User: A leucine on one of this target's helices lies under the CDR3 loop of a nanobody. The target is an Alcaligenaceae protein containing an antitoxin Xre/MbcA/ParS-like toxin-binding domain.

Target: MSTTALLEEQRRVKEIARQIFGNEQKTTRWFTTPKERFGGRSPQQMSETTEGLQQVEQLLIALQEGYF

Starting nanobody: QVQLQESGGGLVQAGGSLRLSCAASGSIISISVAGWYRQAPGKEREFVAGISRSGRTNYADSVKGRFTISRDNAKNTVYLQMNSLKPEDTAVYYCAVLETGVENGLYLEESDYDYWGQGTQVTVSS

Structure prediction before any mutation:
């Protein structure tokens, strides 16, 4: 994935999070807060690679949809 | 500012029941997800039960079938009915609330919640 494509995917994933968390401030806090599930990395840090961004998106989908 | 107040804790014999309440007050808009956590002496805090705005519930394996989480949205209050209590259920129980549109609390970490209560002691004697 090119750098431009990664940036556009980051924006798309952040918009998913904004819809879940309801405002920019809560969304930014979620993205910048280290997560134990990411080994102490934040979602923002995970999002620096294509594979990490996919994991962030998968987590957001799980939070929104509920498994089951 | 939002305040969470737990109540209903106490001392109970094994096999007994308790009902915990968590009332949210202050400038709260609505509760999206509420959860109950517990911390026994010398142990890390652990998830017990969660409930979403739509009423979807999730439980830790150790309490499934014995504990029931419920909510009263009109009162901004969340409940934990604890039946068939065991000595290993002895802990301080905390409620936590998130005001967003999350539907599955199993994927939340403690840092994701907006507000935490001060805790209520539950002691189960053998």
């Amino acid at each position: 994935m090119s750098t431009t494509a990664l940036l556009e995917e980051q924006r798309r994933v952040k918009e998913i999070a904004r819809q879940i968390f309801g405002n920019e401030q809560k969304t930014t806090r979620w993205f910048t807060t280290p997560k134990e599930r990411f080994g102490g990395r934040s979602p923002q840090q995970m999002s620096e690679t294509t594979e990490g961004l996919q994991q962030v998106e998968q987590l957001l989908i799980a939070l929104q949809e509920g498994y089951f | 500012q939002v305040q969470l107040q737990e109540s209903g804790g106490g001392l109970v014999q094994a096999g007994g029941s308790l009902r915990l309440s968590c009332a949210a007050s202050g400038s709260i808009i609505s509760i999206s997800v509420a959860g109950w956590y517990r911390q026994a002496p010398g142990k890390e805090r652990e998830f017990v039960a969660g409930i979403s705005r739509s009423g979807r519930t999730n439980y830790a394996d150790s309490v499934k079938g014995r504990f029931t989480i419920s909510r009263d949205n009109a009162k901004n209050t969340v409940y934990l009915q604890m039946n068939s209590l065991k000595p290993e259920d002895t802990a301080v129980y905390y409620c936590a609330v998130l005001e967003t549109g999350v539907e599955n609390g199993l994927y939340l970490e403690e840092s994701d919640y907006d507000y935490w209560g001060q805790g209520t002691q539950v002691t189960v004697s053998s």

How does the loop sit?

Reply: The structures are models, so every effect on binding is a prediction, not a measurement. Numbering runs sequentially along each chain, without an antibody scheme. The leucine is target L63. CDR3 covers it and reaches the target's I20 and F21, while its acidic side chains meet the target's K26 and K35.

User: The first step is G101S. The binder's G101 makes a backbone-to-backbone hydrogen bond with target I20. How should the variant rank against the start?

Reply: Above it in predicted binding, so it becomes the incumbent, the design to beat. S101 keeps that bond. Elsewhere, binder L98 now packs on target F21 and binder E99 hydrogen-bonds through backbone with target K26, though framework E44 nears the like-charged target E36. Serine may steady the loop while staying small.

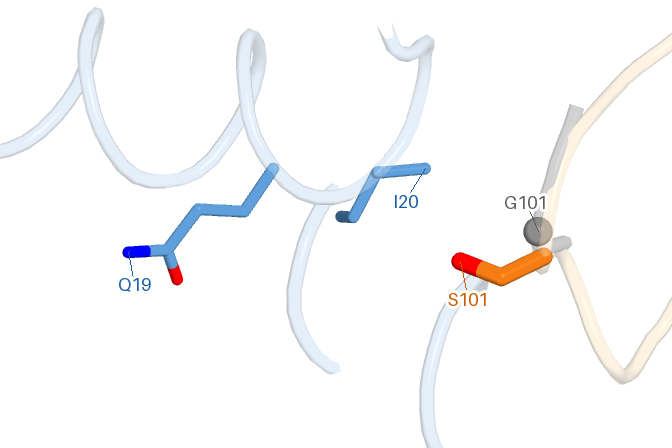
G101S beside target Q19 and I20, with the old side chain gray, the new one orange and target residues blue. In every panel, a dashed line is a polar contact in that particular model; only those that persist from model to model count as bonds in the text.

User: Binder D114 forms salt bridges with target K26 and R29. Would D114N make a stronger or weaker binder?

Reply: Much weaker, by prediction, with no reliable pose to inspect. Asparagine has aspartate's size without its charge, which suggests these basic residues need an acidic partner.

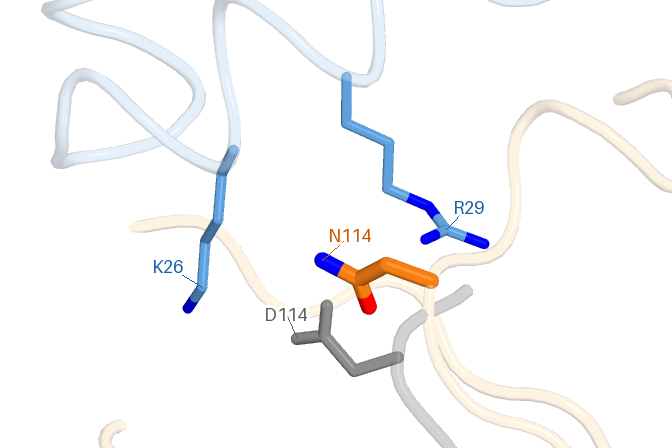
D114N with target K26 and R29.

User: Binder E109 lies against target K35 and E36 and hydrogen-bonds to the backbone of E36 and R37. Is E109D an improvement?

Reply: No, it is a large predicted setback, and the binder's placement becomes uncertain. The charge is unchanged, so the shorter side chain probably fails to reach that loop's backbone.

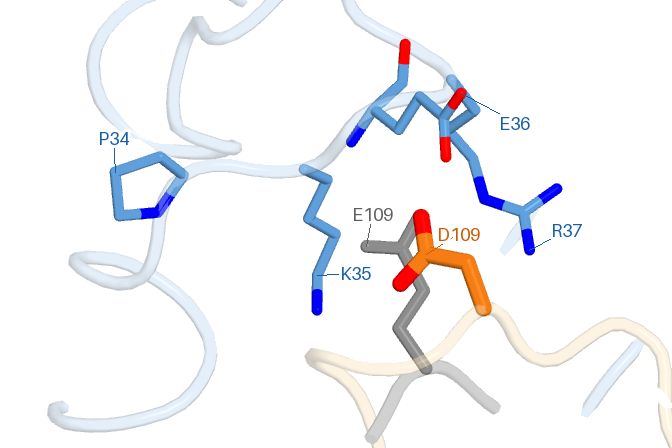
E109D beside the target loop from P34 to R37.

User: Binder V102 rests on target L63. Will V102W let the binder engage more strongly?

Reply: No, far less strongly in the prediction, which settles on no clear arrangement. Both residues are hydrophobic, but an indole ring may be too bulky here.

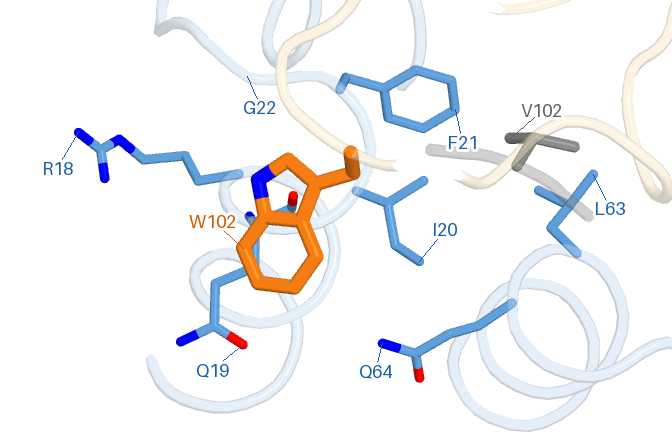
V102W overlaid on the incumbent's pose, near target I20, L63 and Q64.

User: Binder E103 shares a backbone hydrogen bond with target L63 and leans on Q64. Where does E103W rank?

Reply: Far below the incumbent in predicted binding, with no trustworthy geometry. Tryptophan could in principle keep the backbone bond, so I suspect its side chain fits poorly beside Q64.

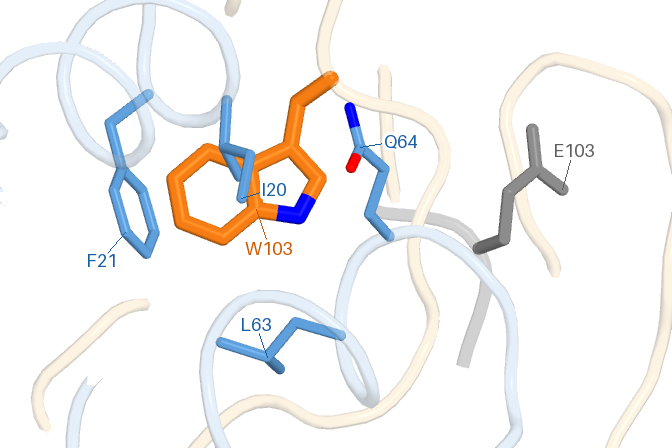
E103W overlaid on the incumbent's pose, near target L63 and Q64.

User: In CDR2, binder R56 now hydrogen-bonds to the backbone of target E65. Is R56D stronger or weaker?

Reply: Weaker, as computed, and its docking is unresolved. Aspartate cannot donate that hydrogen bond, and it would bring negative charge toward a glutamate.

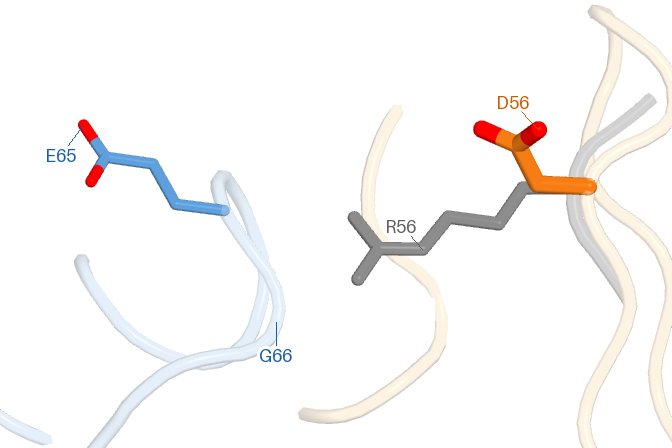
R56D overlaid on the incumbent's pose, near target E65 and G66.

User: Binder S101 has its backbone bond with target I20. Does S101F improve on the incumbent?

Reply: No, it is predicted to lose ground, and no dependable pose emerges. Glycine and serine both fit, so a phenyl ring plausibly crowds the close approach between backbones.

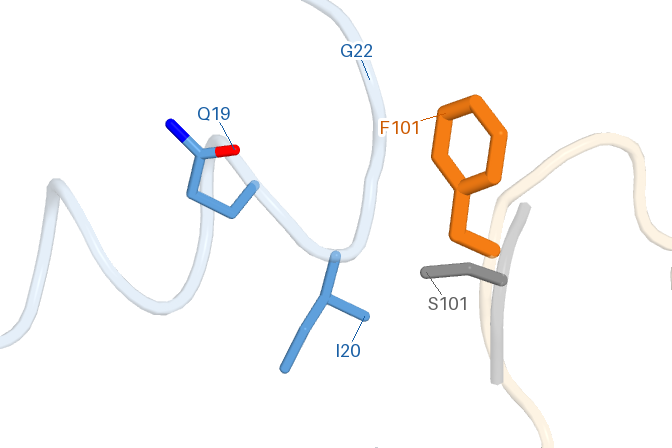
S101F with target Q19, I20 and G22.

User: Binder T100 hydrogen-bonds to target I20's backbone, and binder L108 sits against target L63. Will T100R/L108I engage more strongly?

Reply: No, much less strongly, according to a prediction that leaves the complex ill-defined. Arginine brings bulk and positive charge near target K26, while isoleucine reshapes a hydrophobic contact. Either could be responsible.

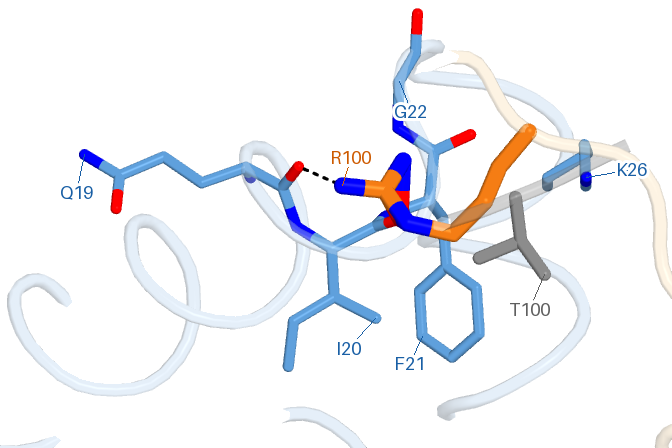
T100R, one edit of the pair, near target I20, F21 and K26.

User: Binder Y113 only grazes target R29. How does Y113A rank?

Reply: Below the incumbent in the modeling, without a firm placement. So faint a contact hardly explains that; the ring may support CDR3's own shape.

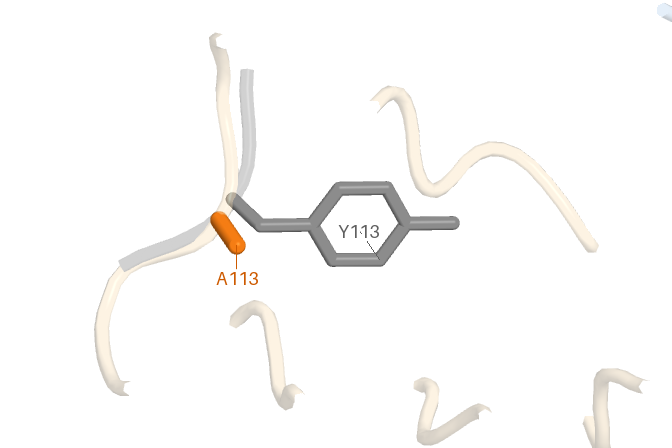
Y113A, with no target residue close enough to be drawn.

User: Binder Y107 packs against target R37, L59, A62, L63 and F68. Would you call Y107S stronger or weaker?

Reply: Far weaker, as predicted, and the model cannot seat it convincingly. Serine keeps a hydroxyl but removes the ring, probably leaving this largely hydrophobic patch uncovered.

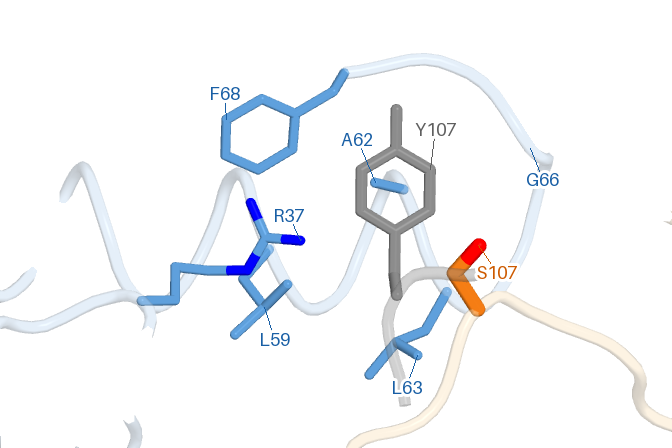
Y107S overlaid on the incumbent's pose, among target R37, L59, A62, L63 and F68.

User: Back at binder D114, paired with target K26 and R29, is D114E an improvement?

Reply: No, predicted binding falls sharply and the pose is in doubt. Since asparagine also fares badly, the position seems to need both negative charge and aspartate's short reach.

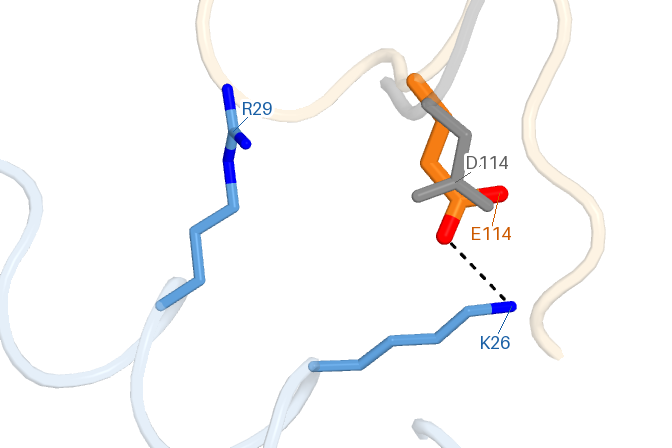
D114E with target K26 and R29.

User: Binder R56 bonds to target E65's backbone. Binder N104 bonds to the backbones of target L63 and G66, and lies against G66. Will R56N/N104W engage more strongly?

Reply: No, it is expected to engage far less strongly, with no credible pose. Asparagine lacks arginine's reach, and tryptophan may crowd G66, but their effects cannot be separated.

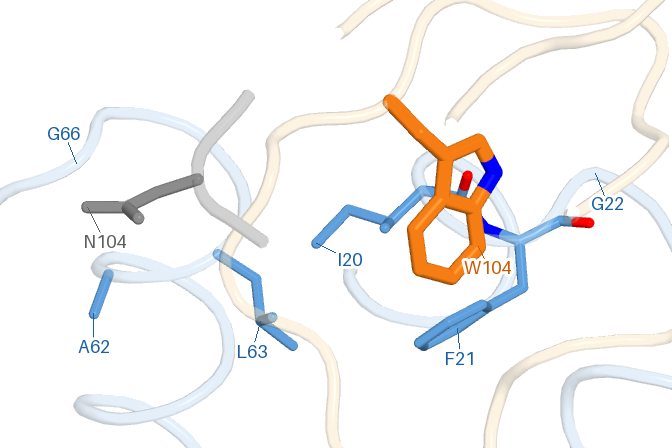
N104W, one edit of the pair, overlaid on the incumbent's pose near target A62, L63 and G66.

User: Binder L98 touches target F21. How should L98F rank?

Reply: Below the incumbent, by prediction. Its orientation is uncertain, so nothing supports stacking between the rings. Leucine's smaller, more flexible side chain may fit better.

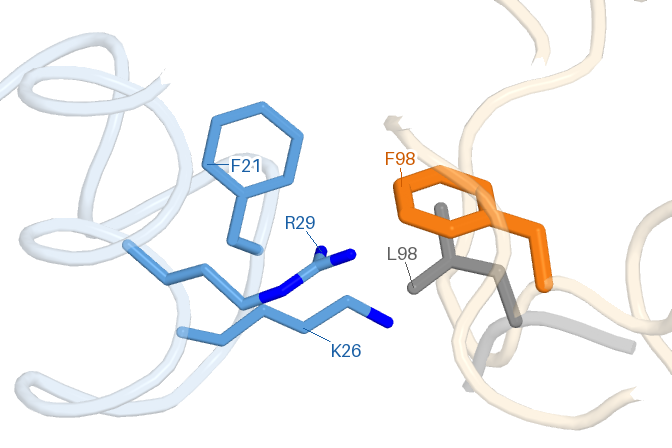
L98F near target F21, K26 and R29.

User: L98V/Y107N changes that contact with target F21 and the tyrosine covering target L59, A62 and L63. Stronger or weaker?

Reply: Much weaker in the computation, again lacking a settled pose. Losing the ring could suffice, as Y107S suggests, so the effect of L98V alone remains unknown.

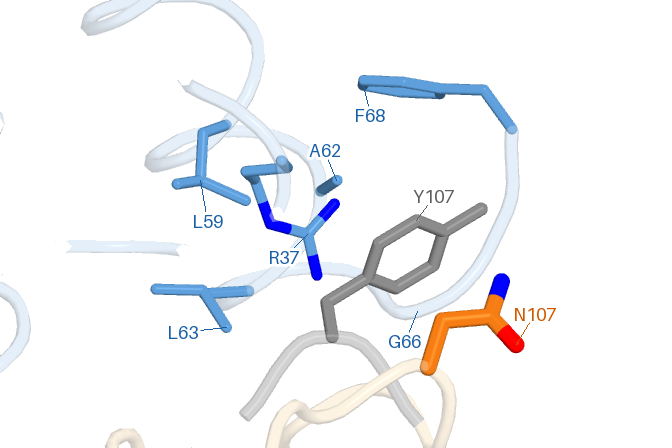
Y107N, one edit of the pair, among target R37, L59, A62, L63 and F68.

User: Binder E103 contacts target L63 through backbone and rests on Q64. Is E103D an improvement?

Reply: No, it is a predicted step backward, though milder than E103W, and its contacts cannot be read reliably. Glutamate may lie along Q64 in a way that neither a shorter nor a bulkier residue matches.

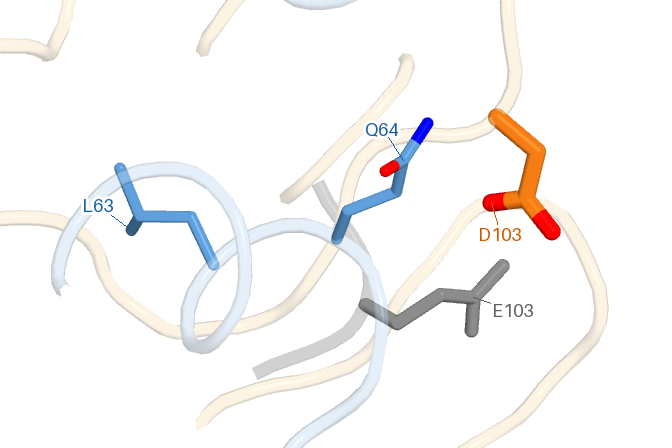
E103D overlaid on the incumbent's pose, near target L63 and Q64.

User: Binder T100 has its hydrogen bond to target I20's backbone. Will T100S engage more strongly?

Reply: Yes, far more strongly in the prediction, making G101S/T100S the incumbent. S100 packs on target F21 in place of that bond. Dropping threonine's methyl group may let the loop settle closer, though the contact change alone hardly explains so large a gain.

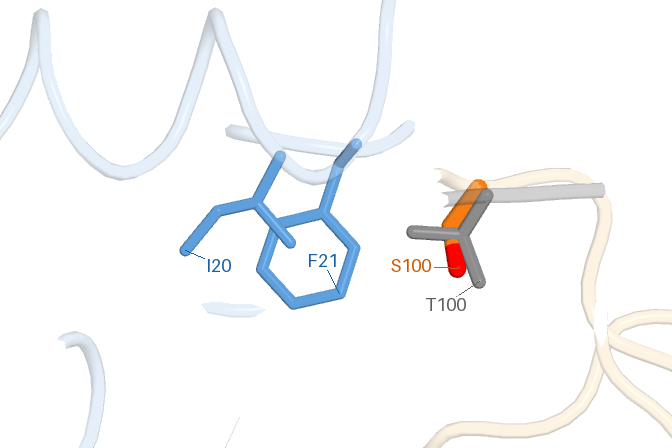
T100S beside target I20 and F21.

User: In this incumbent, binder E109 keeps its contacts along target K35 to R37 and adds a salt bridge with R37, though it is close to acidic E36. Where does E109D rank now?

Reply: Far below the incumbent, again by prediction. D109 rests on K35 and forms a salt bridge with it, but loses the backbone hydrogen bonds and the R37 bridge. Binder N104 also stops packing on target G66. A new charge pair apparently cannot replace glutamate's reach.

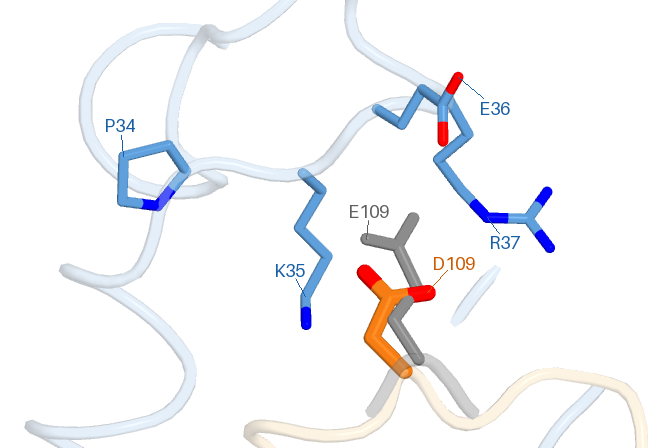
E109D with target P34, K35, E36 and R37.

User: Binder I31, in CDR1, has no steady target contact. Binder E99 has a backbone hydrogen bond and a salt bridge with target K26. Is I31S/E99D stronger or weaker?

Reply: Stronger, as modeled, so both edits join the incumbent. S31 makes no steady contact either, and D99 keeps the hydrogen bond but loses the bridge. Binder S101 gains a hydrogen bond to target Q19's backbone. The loop may shift favorably, but neither edit can be credited alone.

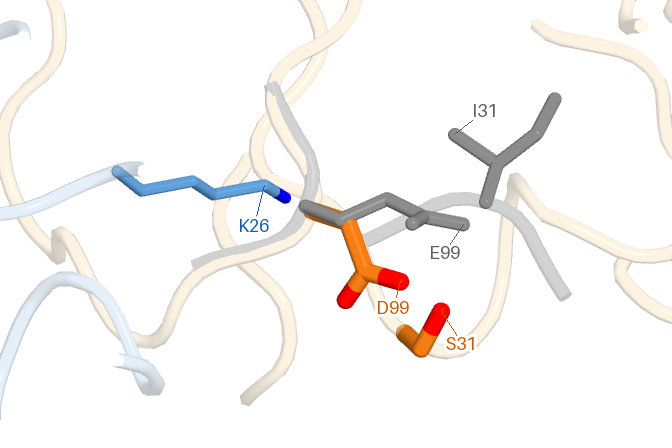
I31S/E99D, with target K26.

User: Binder G105 has no lasting contact with the target. Is G105L an improvement?

Reply: No, it is predicted to bind worse. L105 packs on target I20 and L63, binder V102 gains contact with I20 and Q64, and binder S100 bonds to I20's backbone. However, S100 leaves target F21 and binder D99 loses its bond with target K26. Even with binder E44 no longer near target E36, the trade is unfavorable, perhaps because leucine displaces the loop.

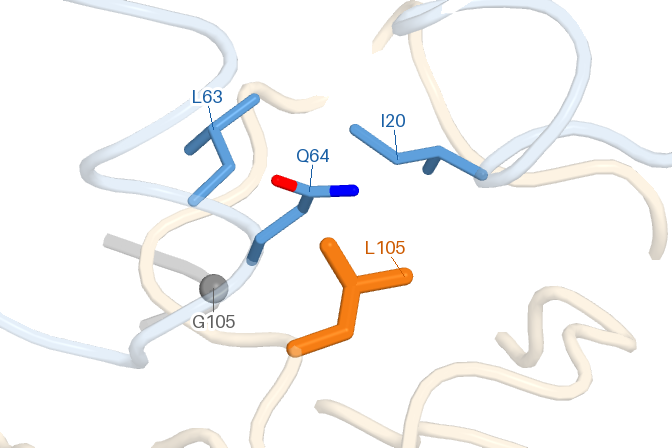
G105L near target I20, L63 and Q64, with the old binder overlaid on the new pose.

User: Which design comes out best overall?

Reply: I31S/E99D/T100S/G101S, which is predicted to bind far better than the start and has a confidently modeled interface.

Its sequence: QVQLQESGGGLVQAGGSLRLSCAASGSIISSSVAGWYRQAPGKEREFVAGISRSGRTNYADSVKGRFTISRDNAKNTVYLQMNSLKPEDTAVYYCAVLDSSVENGLYLEESDYDYWGQGTQVTVSS

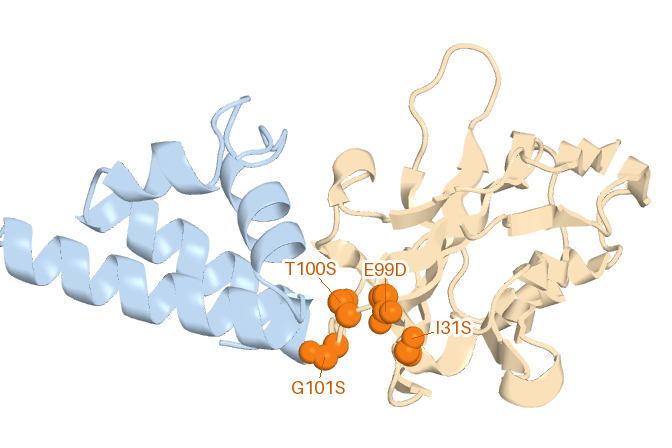
The final complex, with the target pale blue, the binder pale orange and side chains that differ from the start as orange spheres.

User: What does this target want from a binder?

Reply: The predictions favor hydrophobic cover around target L63: the binder's aromatic Y107, compact V102 and L108, with E103 and N104 supplying backbone bonds. Along target Q19 to F21, they favor small serines at binder positions 100 and 101, with L98 against F21.

Charged side chains need the appropriate length: aspartate at binder 114 for target K26 and R29, and glutamate at 109 for the backbone of target E36 and R37. Binder D112 pairs with target K35, though no step tests it, and binder R56 suits target E65.

The models argue against bulky rings at binder 98 and 101 to 103, shortening E103 or E109, and removing the ring of Y107 or Y113. They also favor keeping G105, where added packing comes at the expense of existing contacts.